# Mutations in a nanobody directed at bacterial single-strand binding protein

The starting design is a nanobody whose three binding loops, CDR1 to CDR3, rest mainly against β-strands of a bacterial single-strand binding protein. All structures and binding effects described here are predicted by computation, and none is measured.

Target sequence: MKQEMMNINANLVAEPIFSSFEKDGETVEVVNFALVKKYGKGKEYINCAAYGEKVETAKDFVKGDLIHIFGYFKEREKDGKTYKNFLVKSYNKIEKKENKEEE

Starting nanobody: QVQLVETGGGLVQPGGSLRLSCAASGFTVKHNLMGWARQVPGKGLEWVSRIQAIGRTYYQDSVKGRFTISRDNAKSTVYLQMNSLKPEDTAVYYCAKITLEGGKYQYLWGQGTQVTVSS

In silico complex, binder last:
């Protein structure tokens, strides 16, 4: 299995969705979020997933935030449909240092 | 089969209180983003409140401080406690399960419950 690691900067579409599931008696935390990157007259949406303790980073994300993601694309099949998700290895919000938002 | 059923609506005077319930089946409430929306007469559907799997809650400004979303995971039920009700809160209230697919929010709605706030 070959994986191409990529760095992408793109804007958050909407608040992230936090969920979880059980695996082998353990609760696995998940965050899903979508980014948008504009190309001329078009748009590209990137569906992202992060797992476990990595979900913490997304808890302060706000719609429109510029997000850097590092990871790889992986295809997933569900209900006869193929989905392409970006599996996040690391990520961060790119912030302006002034005018930090309180709450 | 995934299903949401709202109950608890009714007629109440201004200043009164109601508690809406949303019984969920076919999935685990605690693992999902859940919410309430309402259809105000003559207007479109507007969101009211959401609760994330991690427990974080969100409210529309017009209901903040008066409405409280909560859940009982053992009963697979989401609640909306509505206090200090006003005539403008009159609407059909819908429970929703909310997911993100293809960069877009997807909603599974219940059938709704009528809330009428009138003298």
């Amino acid at each position: 299995m070959k994986q191409e690691m990529m760095n992408i900067n793109a804007n958050l579409v909407a608040e992230p969705i936090f969920s979880s599931f059980e695996k082998d008696g353990e609760t696995v935390e998940v965050v899903n979020f979508a980014l948008v990157k504009k190309y001329g007259k078009g748009k590209e949406y990137i569906n992202c997933a992060a797992y476990g303790e990595k979900v913490e980073t997304a808890k302060d994300f706000v719609k429109g935030d510029l997000i850097h993601i590092f990871g790889y694309f992986k295809e997933r099949e569900k209900d006869g449909k193929t989905y392409k998700n970006f599996l996040v290895k690391s990520y961060n919000k790119i912030e302006k240092k002034e005018n930090k938002e309180e709450e | 089969q995934v299903q949401l059923v709202e109950t608890g609506g009714g007629l109440v005077q201004p200043g009164g209180s109601l508690r809406l319930s949303c019984a969920a089946s076919g999935f685990t409430v605690k693992h999902n983003l859940m919410g309430w929306a309402r259809q105000v007469p003559g207007k479109g559907l507007e969101w009211v409140s959401r609760i994330q799997a991690i427990g974080r809650t969100y409210y529309q400004d017009s209901v903040k401080g008066r409405f409280t979303i909560s859940r009982d995971n053992a009963k697979s039920t989401v609640y909306l406690q509505m206090n200090s009700l006003k005539p403008e809160d009159t609407a059909v209230y819908y429970c929703a399960k909310i997911t993100l697919e293809g960069g877009k929010y997807q909603y599974l709605w219940g059938q709704g419950t009528q809330v009428t706030v009138s003298s």

Numbering runs sequentially along each chain, without an antibody scheme. In CDR1, H31 hydrogen-bonds to target S20 and L33 lies against target I17. In CDR2, R50, Q52 and Y58 gather around target E15, while I54 meets target F18 and K59. CDR3 places L100 against target I17 and F33. This design is the first reference, and any candidate that improves on the reference replaces it.

## I54→Y/G102→Y

Binder I54 rests on target F18 and K59, while G102 grazes target N47. The candidate greatly outperforms the reference in silico, and both mutations are carried forward. Y54 keeps the same partners, Y102 reaches target Y83 and N85, and the pose shifts, bringing binder H31 to target S19 and E29. The added aromatic surface plausibly helps, although neither mutation is tested alone.

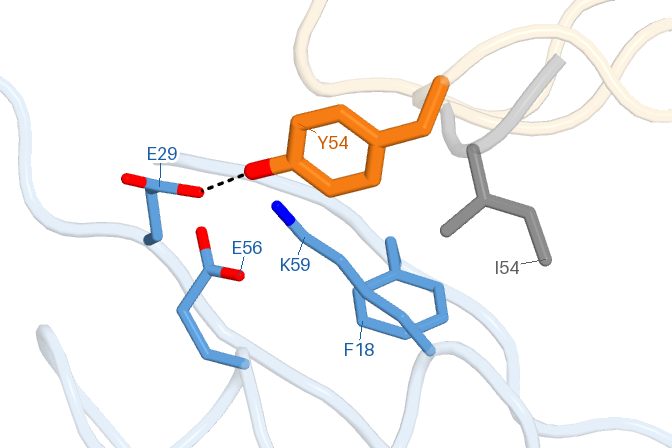
I54→Y with the old binder laid onto the new pose, showing the old side chain in gray, the new in orange and target F18, E29, E56 and K59 in blue. Throughout, dashed lines are the polar contacts of just the one model drawn; the description keeps to bonds found in a majority of the models.

## Q52→Y/L100→I

Binder Q52 hydrogen-bonds to the target P16 backbone and contacts F18; L100 lies against target I17 and N32. This pair underperforms in silico. I100 retains those neighbours, but Y52 moves onto target E15 and I17, and binder Y58 loses E15. The larger ring may disrupt the local hydrogen bonding.

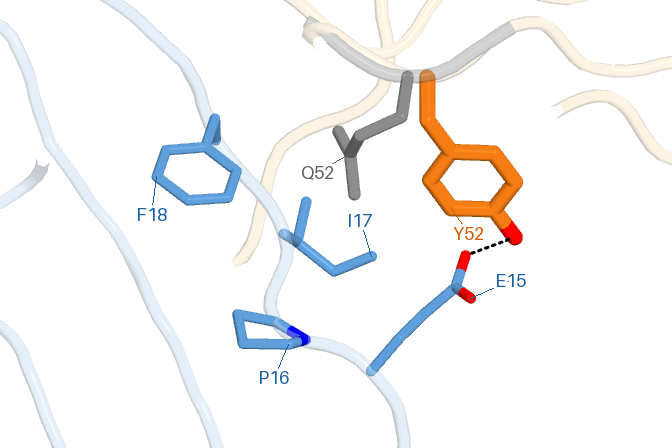
Q52→Y beside target E15, P16, I17 and F18.

## K104→Q

Binder K104 sits near the similarly charged target K81. Glutamine leaves predicted performance essentially unchanged. It makes no lasting contact, suggesting that any repulsion it relieves is minor.

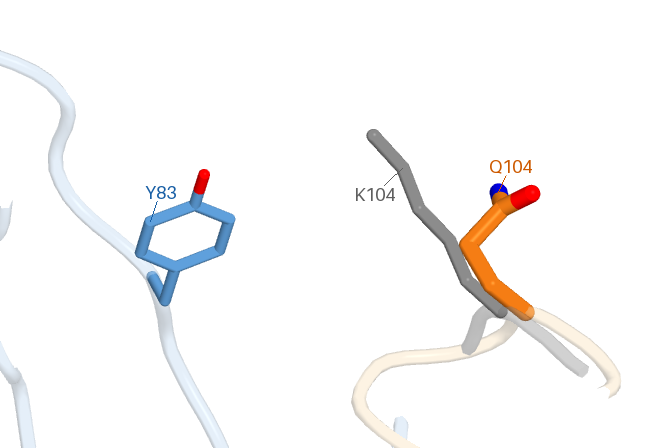
K104→Q with target Y83.

## Y54→P/Y58→F

Binder Y54 covers target F18 and K59, and Y58 both touches and hydrogen-bonds to target E15. In silico, the candidate matches the reference. Both replacements preserve the packing, though F58 cannot form the hydrogen bond, so neither tyrosine hydroxyl appears essential.

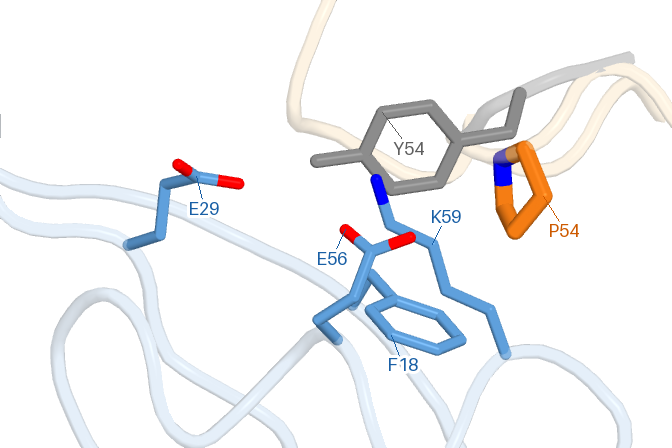
Y54→P among target F18, E29, E56 and K59.

## Y58→D/L100→I

Binder Y58 engages target E15, while L100 contacts target I17 and N32. The candidate underperforms severely in silico. No reliable pose emerges, so its contacts cannot be read. Repulsion between D58 and target E15 is plausible, but I100, now present in two unsuccessful candidates, may contribute.

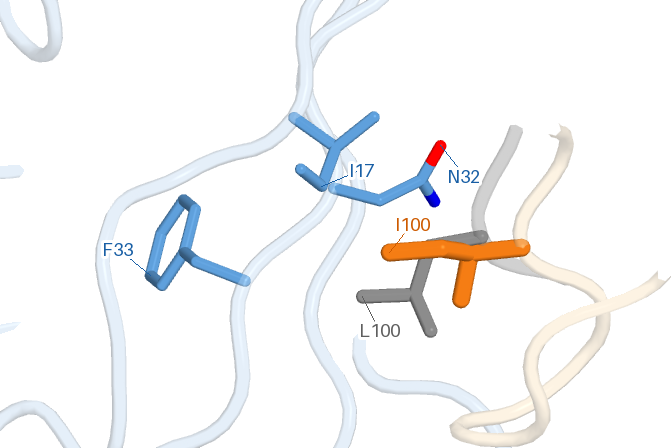
L100→I with target I17, N32 and F33.

## N32→F/Y58→R

Binder N32 touches target S19 and hydrogen-bonds to the side chain and backbone of S20; Y58 bonds to target E15. Together the mutations underperform in silico. R58 forms a salt bridge with E15, but F32 only brushes target F18, and binder L33 loses its backbone bond to F18. Lost hydrogen bonds along this strand probably outweigh the new charge pair.

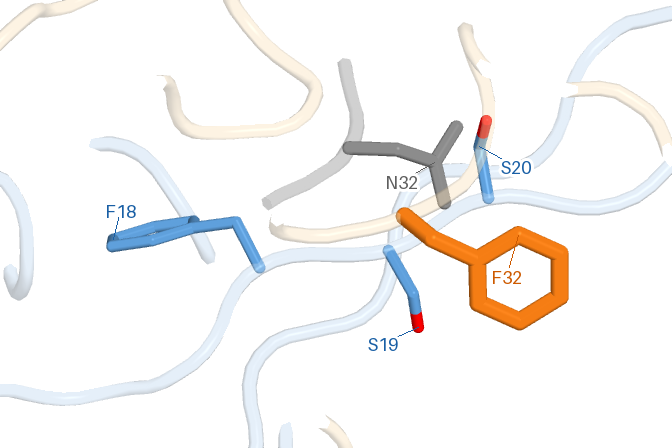
N32→F beside target F18, S19 and S20.

## T28→M/R56→S

Binder T28 skims target S20 and T27, while R56 forms a salt bridge with target E15 and bonds to the K59 backbone. The computed outcome is about level. M28 stays peripheral, S56 hydrogen-bonds to E15, and binder Y58 loses that partner. The salt bridge seems replaceable.

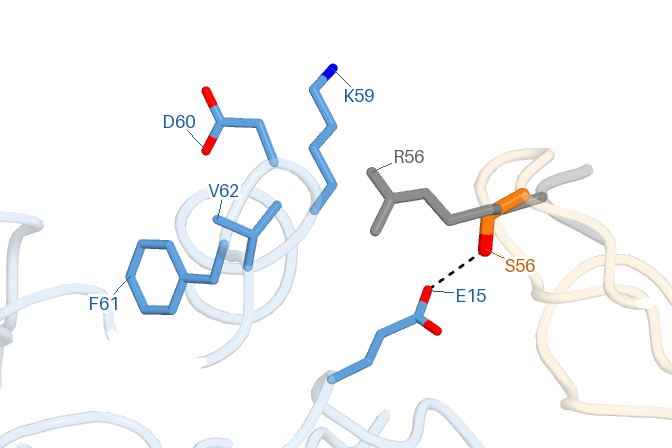
R56→S with target E15, K59, D60, F61 and V62.

## R56→H/K104→L

Binder R56 pairs with target E15, and K104 lies near target K81. This candidate performs much like the reference in silico. H56 hydrogen-bonds to E15 and L104 settles against target Y83. New packing may offset the lost salt bridge, or both effects may be small.

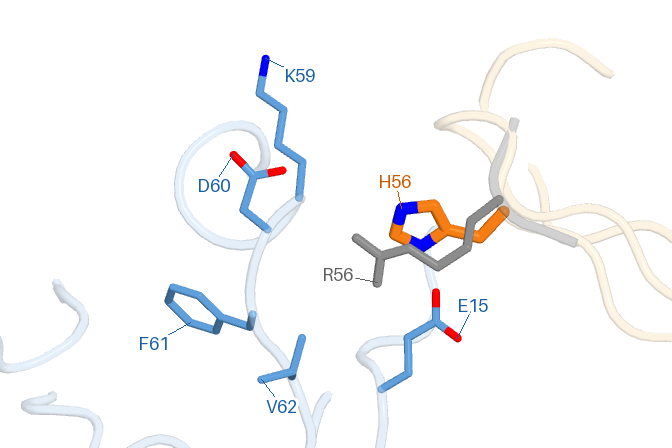
R56→H near target E15 and K59 through V62.

## T99→W

Binder T99 makes only glancing contact with target I17 and S19. Tryptophan outperforms it in silico and joins Y54 and Y102 in the reference. W99 touches the same residues just as lightly, so its own contacts do not explain the gain. Binder K97 acquires a hydrogen bond to the target S20 backbone, hinting at an indirect effect on CDR3.

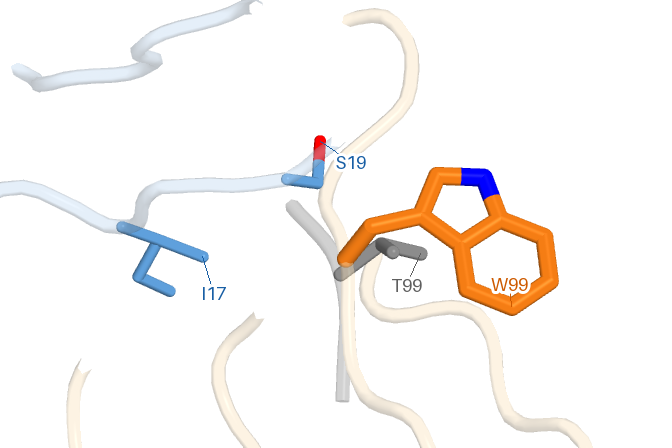
T99→W beside target I17 and S19.

## G26→A/F27→E

Binder G26 and F27 both graze target E22. The double mutation underperforms in silico. A26 has no persistent partner and E27 skims target T27. Binder Y54 gains hydrogen bonds to target E29 and K59, but Q52 and A53 lose their packing against target F18. Removing a phenylalanine that commonly supports CDR1 may shift the neighbouring loops.

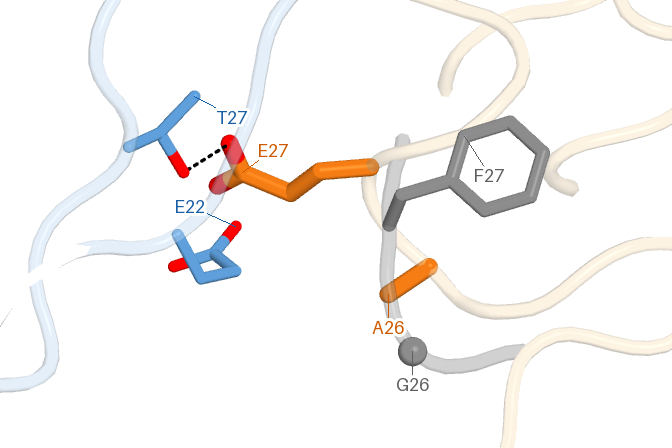
G26→A/F27→E with target E22 and T27.

## L33→F

Binder L33 rests on target I17 and shares a backbone hydrogen bond with F18. Phenylalanine underperforms by a wide margin in silico. It contacts target E15 and I17, but the backbone bond disappears and the pose shifts, moving binder H31 from target S19 and E29 to S20. The ring is probably too bulky for close backbone pairing.

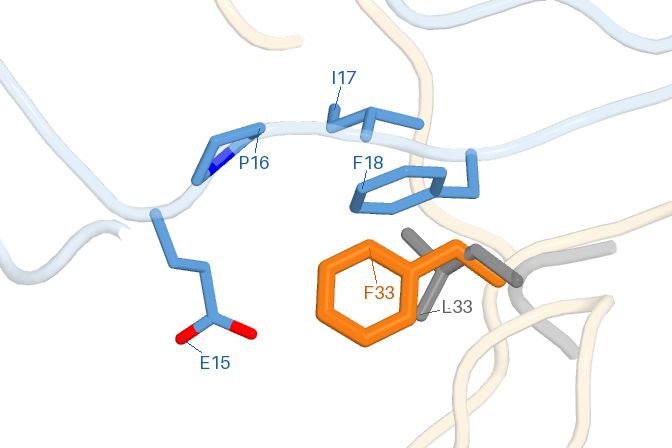
L33→F against target E15, P16, I17 and F18.

## G26→A

Binder G26, at the edge of target E22, now changes alone. Predicted performance holds steady. A26 makes no stable contact, while binder Y54 gains one with target E56. This points to F27→E as the likely source of the earlier pair's loss.

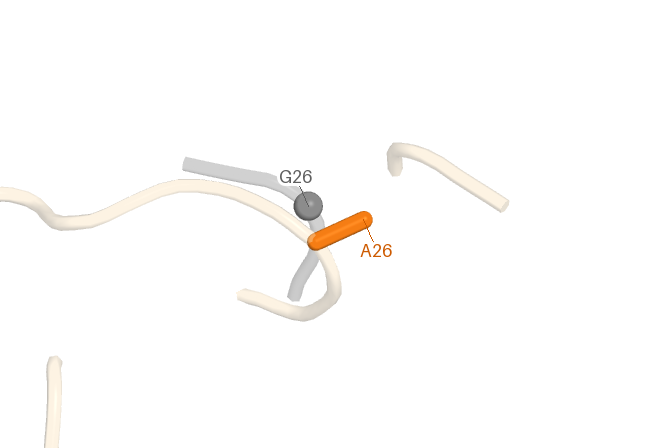
G26→A, with no target residue close enough to draw.

## K97→Q/Y102→D

Binder K97 bonds to the target S20 backbone, and Y102 lies across target R76, Y83, K84 and N85. In silico, the candidate underperforms heavily. Q97 loses steady contact, while D102 keeps Y83 and forms a salt bridge with R76. That charge pair apparently cannot replace the lost packing and hydrogen bond, whose separate contributions remain unknown.

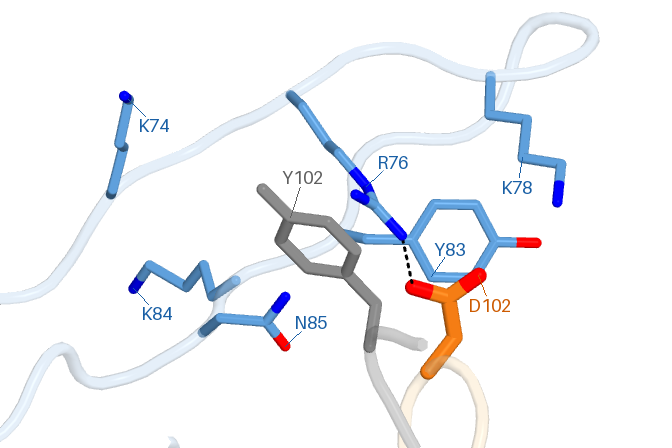
Y102→D among target K74, R76, K78, Y83, K84 and N85.

## G26→Q/Y102→V

Binder G26 brushes target E22, while Y102 spans the patch around target Y83. The combination underperforms in silico. Q26 remains marginal, and V102 reaches R76 and Y83 but not K84 or N85. Reduced coverage is the likely cost, despite a new salt bridge from binder E101 to target K78.

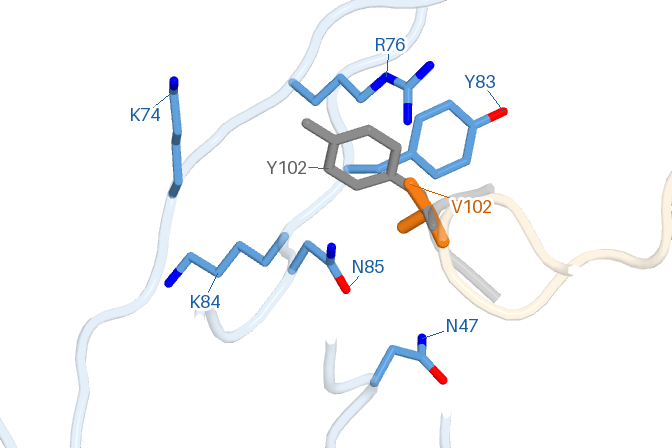
Y102→V among target N47, K74, R76, Y83, K84 and N85.

## H31→R/A53→Y

Binder H31 bonds to target E29 and the S19 backbone, and A53 touches target F18. The prediction shows no clear change. R31 keeps the backbone bond and forms a salt bridge with E29, while Y53 adds a hydrogen bond to target E56. These polar contacts may only repay the cost of displacing water.

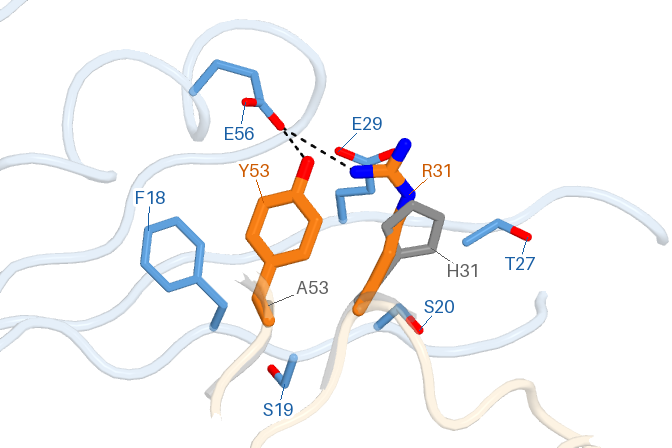
H31→R/A53→Y with target F18, S19, S20, T27, E29 and E56.

## E101→D/K104→Q

Neither binder E101 nor K104 holds a steady target contact in the current reference. The candidate outperforms it in silico, and both mutations are kept. D101 forms a salt bridge with target R76, Q104 rests on target Y83, and binder Y102 additionally reaches target E75. The shorter acid may position its charge better. K104→Q alone is neutral in an earlier reference, but could contribute here.

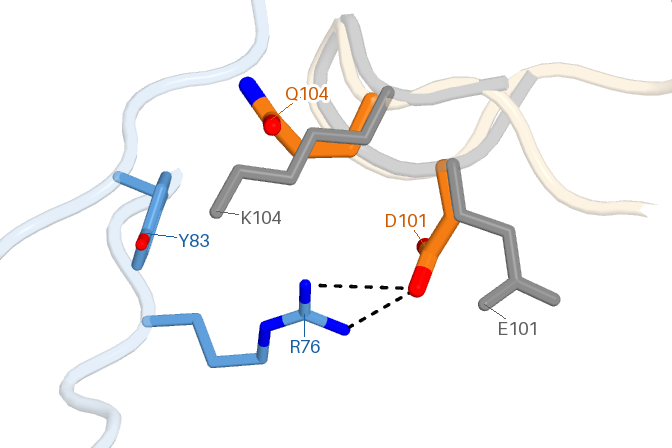
E101→D/K104→Q beside target R76 and Y83.

## I54→Y/T99→W/E101→D/G102→Y/K104→Q

The best design overall carries these five mutations. It far outperforms the starting nanobody in silico, and its interface is predicted with confidence.

Final nanobody: QVQLVETGGGLVQPGGSLRLSCAASGFTVKHNLMGWARQVPGKGLEWVSRIQAYGRTYYQDSVKGRFTISRDNAKSTVYLQMNSLKPEDTAVYYCAKIWLDYGQYQYLWGQGTQVTVSS

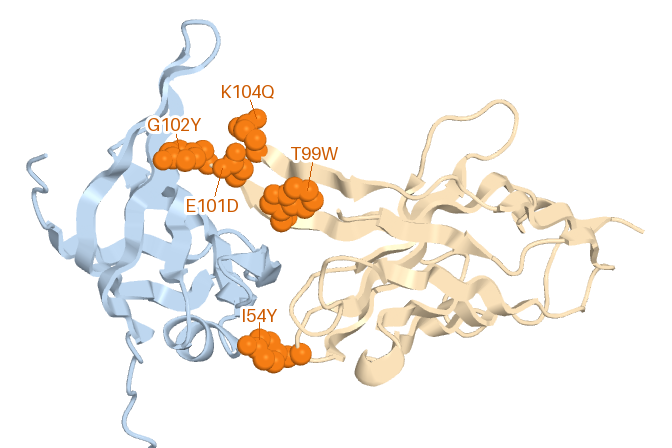
The final complex, with the target in pale blue, the binder in pale orange and mutated side chains as orange spheres.

The predictions favor a binder that lies closely along target E15 to S20. Binder H31 and L33 supply backbone hydrogen bonds, small polar N32 engages target S20, Q52 bonds to the target P16 backbone, and L33 and L100 cover target I17. At a second patch, around target R76 and Y83, they favor a broad aromatic at binder 102, flanked by aspartate at 101 and glutamine at 104. Tryptophan at 99 helps, perhaps indirectly.

Binder positions 26, 28, 31, 53, 54 and 56 tolerate some variation, and 58 accepts tyrosine or phenylalanine. The clearest change to avoid is an aromatic at 33. Evidence from paired mutations also argues against aromatics at 32 and 52, acids at 27 and 58, isoleucine at 100 and small side chains at 102. In these models, a new salt bridge does not make up for lost backbone pairing or aromatic coverage.